Student: How does a small binder grip a site where charged side chains crowd around greasy ones? The target is the bacterial tRNA-binding protein YgjH.

Target sequence: MTPDVQRTNEPLTGSRCQREDRRVGAAQTRNRNRKPWTATAMKTISWDEFEQVELRVGTIVDVSDFPEARKPAWKITADFGDEFGTRVSSAQITDLYTKEDLLGRQIVGVINFPPKQIGPVRSEFLVTGFYRPDGAVVLAVPEREVPNGAKLA

Starting binder, 71 residues: SVEDELREFFLGYYPEEEKERLKAFFNWLIEEMKEKGGDSLSVEEQKKLLIEQTEKQDKIQDEYYYGFLKN

Modelled complex:
Amino acid sequence: MTPDVQRTNEPLTGSRCQREDRRVGAAQTRNRNRKPWTATAMKTISWDEFEQVELRVGTIVDVSDFPEARKPAWKITADFGDEFGTRVSSAQITDLYTKEDLLGRQIVGVINFPPKQIGPVRSEFLVTGFYRPDGAVVLAVPEREVPNGAKLA
Amino acid sequence: SVEDELREFFLGYYPEEEKERLKAFFNWLIEEMKEKGGDSLSVEEQKKLLIEQTEKQDKIQDEYYYGFLKN
Repeated sequence: MTPDVQRTNEPLTGSRCQREDRRVGAAQTRNRNRKPWTATAMKTISWDEFEQVELRVGTIVDVSDFPEARKPAWKITADFGDEFGTRVSSAQITDLYTKEDLLGRQIVGVINFPPKQIGPVRSEFLVTGFYRPDGAVVLAVPEREVPNGAKLA
Repeated sequence: SVEDELREFFLGYYPEEEKERLKAFFNWLIEEMKEKGGDSLSVEEQKKLLIEQTEKQDKIQDEYYYGFLKN
């Protein structure tokens, strides 16, 4: 079952009053079917905002079945190094990866979200990746081995 | 039993190919409800609790799974 994903990308101009009044219609004689140039403008962030996300490298040290999950998932355990320790996650990456594919692999995880309770598992990090058009997840991984706990920067 | 009735009720909403996998989920969910005393409620109230918790689990897994899609 595919969840509904709703985009929340907002234009740079945020005034609703601008479109409510019988205001200056003449300034808007352009074809309204065209997207405004700002409708797809990407929000910018600061260095501090980027650094607030703890994206760290971990090595998968255990992969087990997770039959209690509402949606298909592996229960994975990853070692994020001495500082951040070993953590458990529920990862919905069963389409492309067997347990053998995953064991021993380095991944990039977000480790500073609040834990989430997924069935009987307290999920302590988010495994990062990319969606294919068919919805399957391809993992984001370091191109070469790096120490566990290394921060993506 | 009431547990069997609940399990069959909920599994009936899913395609056959998903039922075997979802048995474990609903078994866990029913046991969680019982540990919190929910089995003292009427069967209809138990169904409401299980629906709410199923929706909660869906939202949690969707939030983790689709969080990075919003950006």

Tutor: It has to cover nonpolar surface while giving polar groups partners. The target's loops present E68, R70, K71, G119 and P120, and its strands carry K116, Q117 and I118. The binder meets them mainly with helices 2 and 3 and the loop that follows. All structures and binding effects here are model predictions, so experiments might show otherwise.

Student: Should the first change, Y64E, be avoided?

Tutor: No, it boosts predicted binding and gives the best design so far. In the loop after helix 3, the tyrosine touches target K116, I118, S123 and L126 and hydrogen-bonds to backbone. The pose shifts, and glutamate only rests against L126. These contacts don't explain the gain.

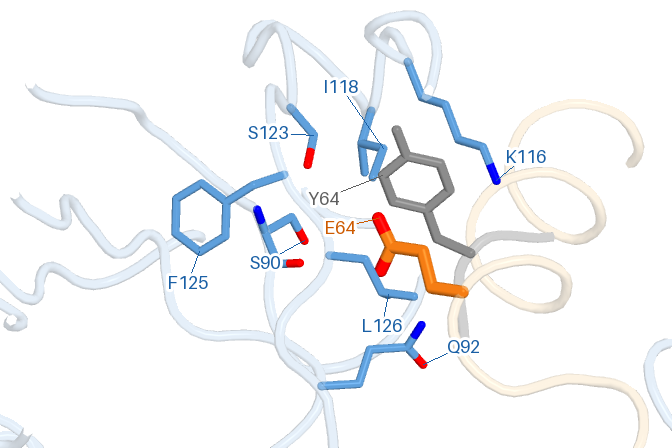
Y64E near target K116, I118 and L126, with the old side chain gray, the new one orange and target residues blue. The close-ups each come from a single predicted structure, whose polar contacts are dashed; the text counts only contacts that most of the models share.

Student: Is R21M/F25E/I60L likely to harm binding?

Tutor: Yes, likely harmful, so we drop it. On helix 2, M21 gives up arginine's hydrogen bond to the target's R70 backbone. E25 forms a salt bridge with R70 but loses the ring's contact with E68 and A69. On helix 3, L60 only grazes target K116 and I118, which isoleucine covers. Lost packing may outweigh the new charge pair.

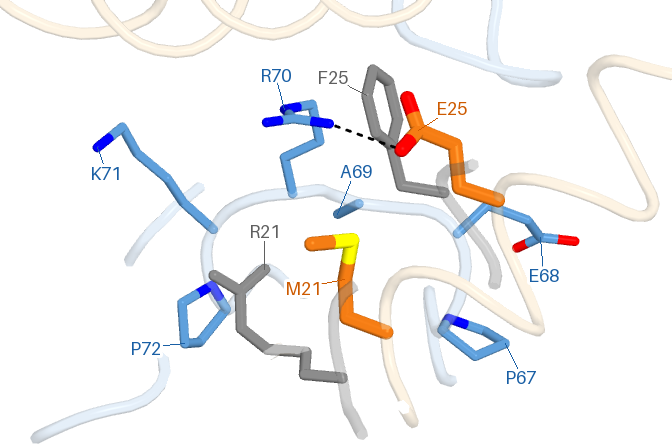
R21M/F25E beside target E68, A69 and R70.

Student: Is complex formation favoured or disfavoured by Y65W?

Tutor: Disfavoured, in the prediction. This loop tyrosine lies against target Q92 and Y131, with hydrogen bonds to both. Tryptophan moves to L126 instead, perhaps because the larger ring fits the old spot poorly. Tyrosine stays.

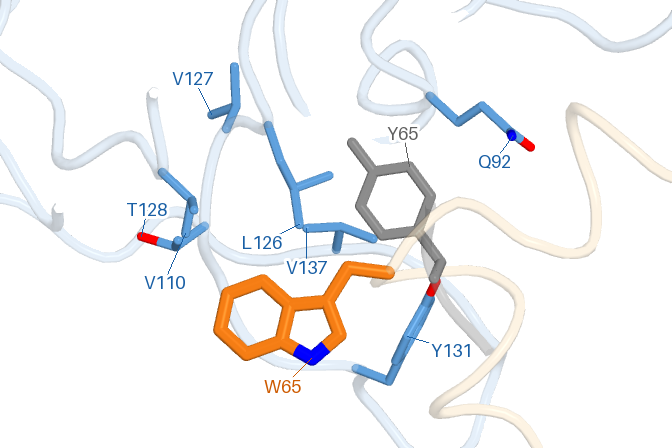
Y65W with target Q92, L126 and Y131.

Student: Does W28F/L69K favour binding or disfavour it?

Tutor: The model favours it, and both changes carry forward. On helix 2, F28 touches target E68, G119 and P120 just as tryptophan does, so a smaller ring seems sufficient. In the binder's tail, K69 gives up leucine's contact with target Y131. Neither change can be credited separately.

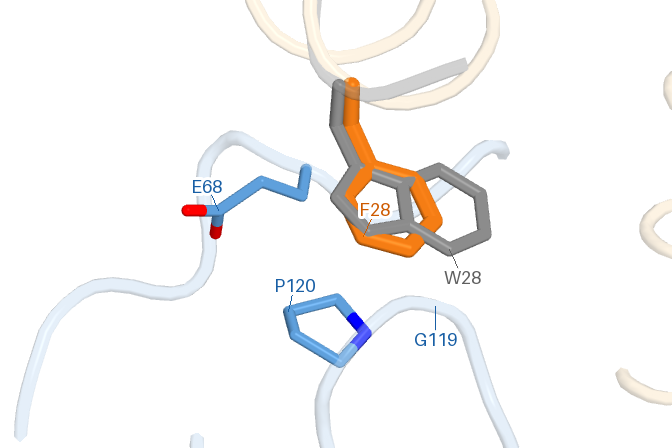
W28F near target E68, G119 and P120, with the old binder laid onto the new pose.

Student: If we swap in M33I, does the binder hold on any differently?

Tutor: Not really; predicted binding is about the same. Neither side chain at this helix 2 position makes lasting contact with the target. We keep methionine.

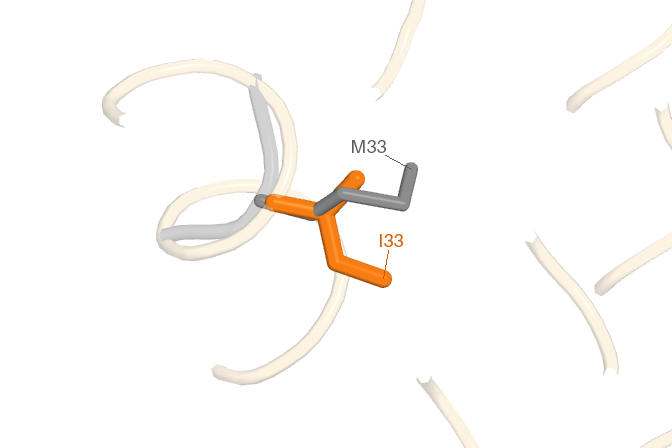
M33I, with no target residue close enough to draw.

Student: Sort E31K/Q57Y/I60N into a bin: stronger binder, weaker binder or no change.

Tutor: A much weaker binder, as modelled, and we discard it. Position 31 on helix 2 stays off the target. On helix 3, Y57 trades glutamine's hydrogen bond to the target's G119 backbone for packing along Q117, I118 and G119. N60 loses contact with I118 but bonds to the Q117 backbone. Those trades don't obviously explain so large a fall.

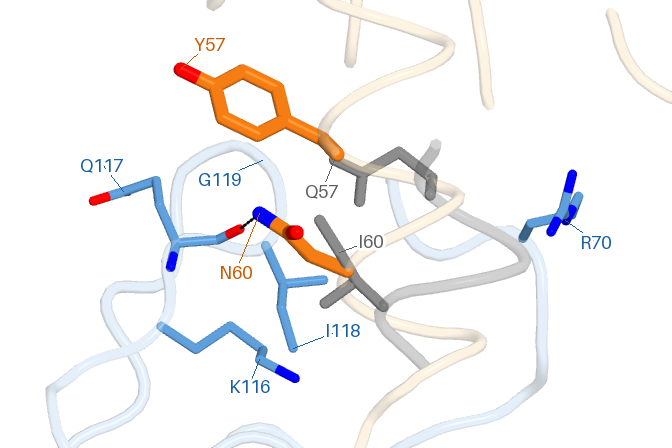
Q57Y/I60N beside target K116, Q117, I118 and G119.

Student: Should Q57Y alone be avoided?

Tutor: On this background, yes: predicted binding drops. Tyrosine again loses the backbone hydrogen bond, and now it touches only target G119, possibly too little compensation.

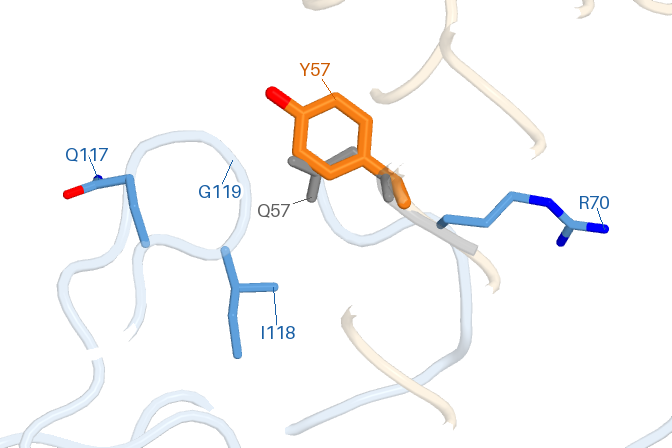
Q57Y near target Q117, I118 and G119.

Student: Is F25M/Q57Y/I60N likely to be harmful?

Tutor: No, likely beneficial, and it becomes the best design so far. M25 leaves target A69 and R70 and lies against E68 and G119. Y57 again spans Q117 to G119, while N60 bonds to the Q117 backbone. Helix 2 resettles, with binder R21 now bonding to the target's E68 backbone. Flexible methionine may help accommodate the helix 3 pair, but that is an inference, since this design also lacks the earlier E31K.

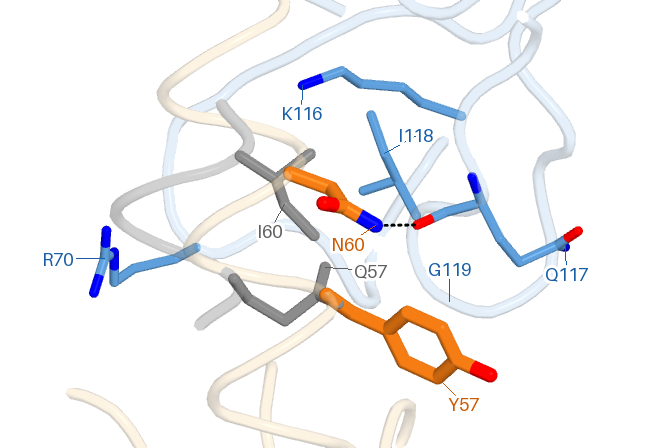
Q57Y/I60N with target R70, Q117, I118 and G119.

Student: Is complex formation favoured or disfavoured by E64R?

Tutor: Neither, by prediction, so glutamate stays. In the current pose it hydrogen-bonds to target S90 and S123 and touches M1 and I118. Arginine merely brushes S123 and F125, but binder F68 gains contact with target G129, Y131 and V137, which may compensate. Negative charge at 64 seems unnecessary.

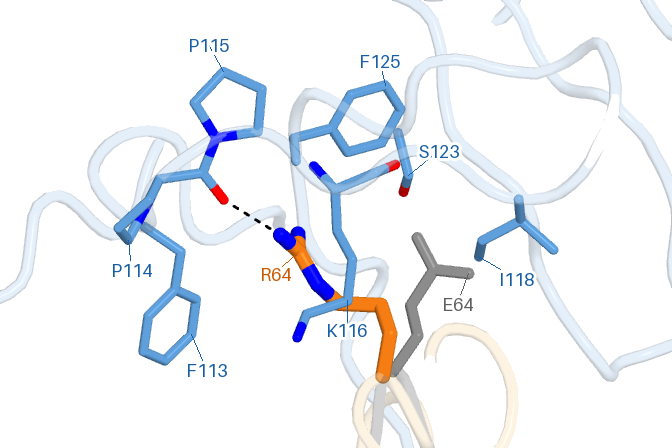
E64R near target I118, S123 and F125.

Student: Does R21H/Q61I/E64Y favour binding or disfavour it?

Tutor: The model strongly disfavours it, so we drop it. H21 keeps the bond to the target's E68 backbone, and Y64 settles against K116, S123 and F125. On helix 3, Q61 hydrogen-bonds to the backbone of target R70 and K71, which isoleucine's side chain cannot do. That is a plausible cause, though it isn't isolated.

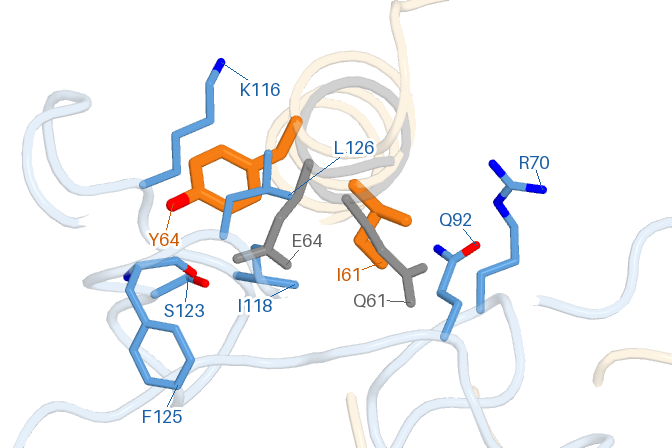
Q61I/E64Y among target R70, K116, I118 and F125.

Student: With R21Y/N60G/Q61D swapped in, does the binder hold on differently?

Tutor: Yes, it is predicted to lose hold badly, and we discard it. There is no reliable pose, so the new contacts are unknown. Glycine removes the side chain at 60, and aspartate is shorter than glutamine and cannot donate its hydrogen bonds. The effect of Y21 can't be separated from theirs.

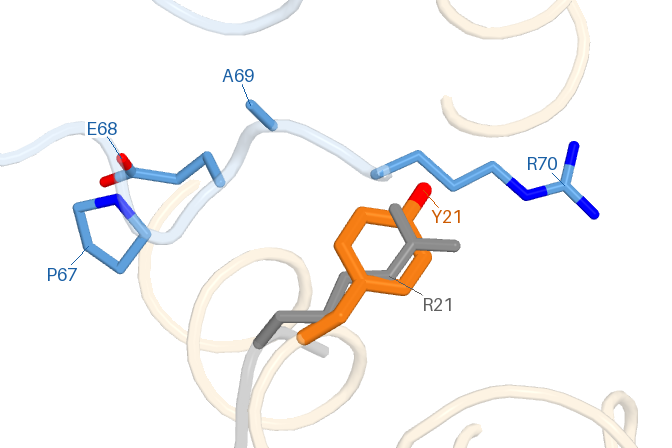
R21Y with target E68, A69 and R70.

Student: Which bin does R21F/E31K/Q53K belong in: stronger, weaker or no change?

Tutor: Stronger, as computed, and all three carry forward. F21 lies across target E68, A69 and R70, removing a positive charge beside R70. Binder Y14 and E18 gain contact with R70, E18 through a salt bridge, while binder D62 loses its bridge to it. K31 and K53 stay clear of the target, so F21 is the likeliest contributor, though untested alone.

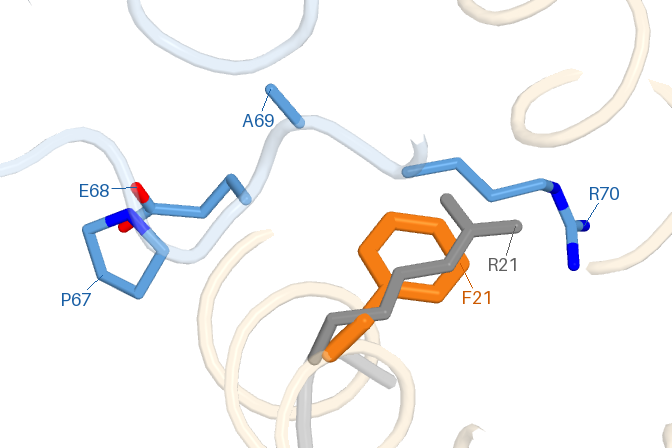
R21F beside target E68, A69 and R70.

Student: Should F28S be avoided?

Tutor: Yes, predicted binding drops. Phenylalanine covers target G119 and P120, whereas little serine hardly reaches them. Glycine and proline offer a good surface for a ring, which may be why both aromatics tried here engage it. F28 stays.

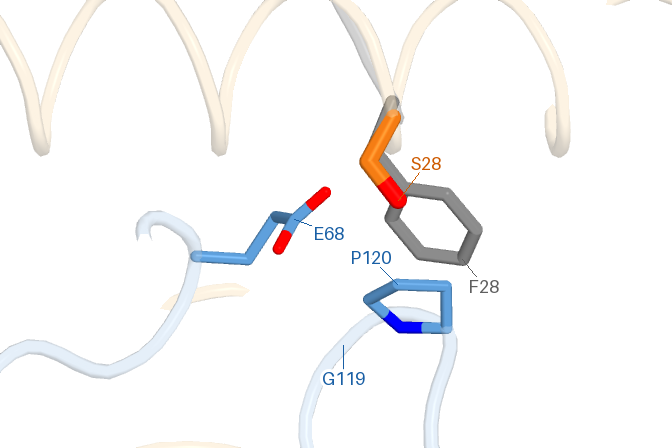
F28S near target E68, G119 and P120.

Student: Is N60G likely to harm binding?

Tutor: Yes, likely very harmful, so asparagine stays. The hydrogen bond to the target's Q117 backbone disappears, the pose shifts, and binder Q61 loses its bond to the R70 backbone. Glycine may also loosen helix 3.

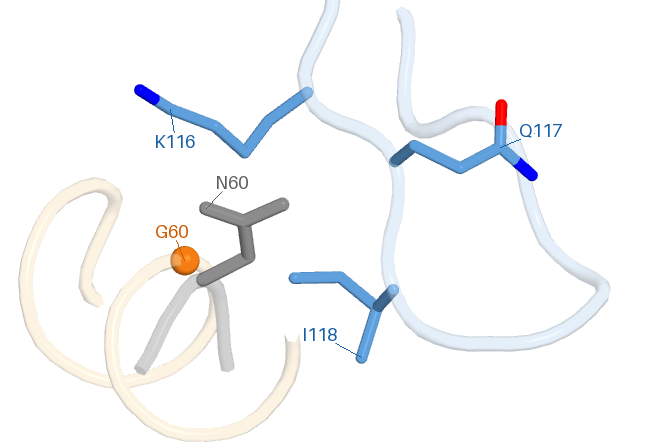
N60G beside target K116, Q117 and I118.

Student: Is complex formation favoured or disfavoured by F28P/Q61E?

Tutor: Strongly disfavoured in the model, with no trustworthy pose, so we drop it. Proline removes the ring that covers target G119 and P120 and may distort helix 2. Glutamate has glutamine's shape but lacks the amide that can donate to backbone carbonyls. Either could be responsible.

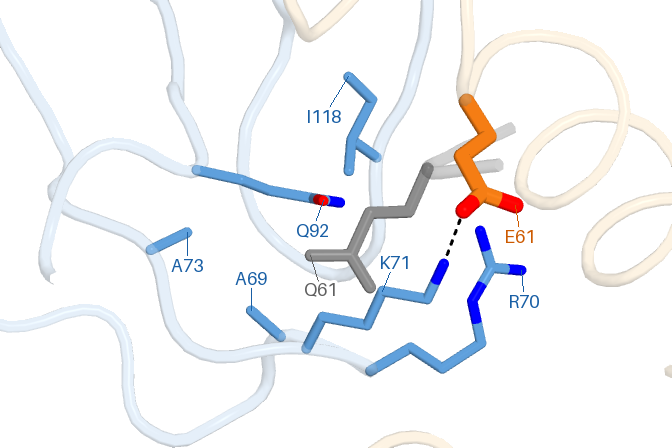
Q61E among target R70, K71, Q92 and I118.

Student: Does D58K/E64R/Y66L favour binding or disfavour it?

Tutor: It strongly disfavours predicted binding. On helix 3, K58 replaces a salt bridge to target R70 with like charges side by side. R64 leaves target S90 and I118 for K116 and S123. In the tail, L66 gains contact with target V137 and a hydrogen bond to Y131. Since E64R is about neutral on an earlier background, the reversal at 58 is the main suspect.

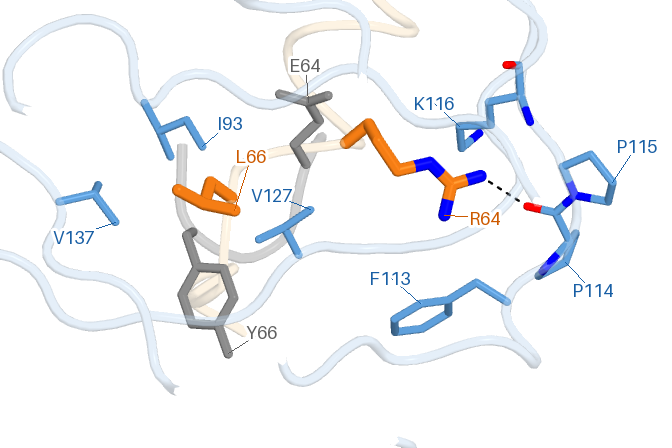
E64R/Y66L near target P114, K116 and V137.

Student: Which design comes out best overall?

Tutor: The one from round 12, predicted to bind far better than the start, with a confidently modelled interface. It carries R21F/F25M/W28F/E31K/Q53K/Q57Y/I60N/Y64E/L69K.

Final sequence: SVEDELREFFLGYYPEEEKEFLKAMFNFLIKEMKEKGGDSLSVEEQKKLLIEKTEKYDKNQDEEYYGFKKN

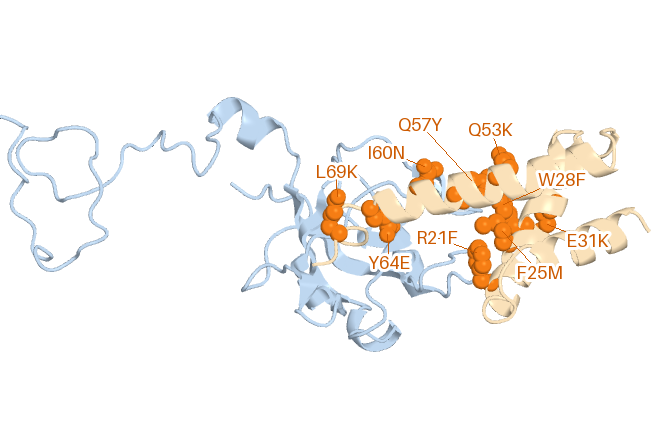
The whole final complex, with the target pale blue, the binder pale orange and side chains that differ from the start as orange spheres.

Student: So what does this target want from a binder?

Tutor: The predictions favour acidic partners for its positive charges: binder E18 and D58 for R70, D62 for K71, and E63 for K116. They favour phenylalanine at 21 over the target's E68 to R70 stretch, and at 28 over G119 and P120. Amides at 60 and 61 hydrogen-bond to exposed target backbone. Tyrosine at 57 covers target Q117 to G119, but features in a gain only alongside M25 and N60. Position 64 does better with glutamate than tyrosine and can tolerate arginine, while 65 prefers tyrosine to tryptophan.

The predictions argue against serine at 28 and glycine at 60. Less certainly, because those changes come in groups, they also argue against replacing Q61, putting proline in helix 2, or facing target R70 with a positive charge at 58.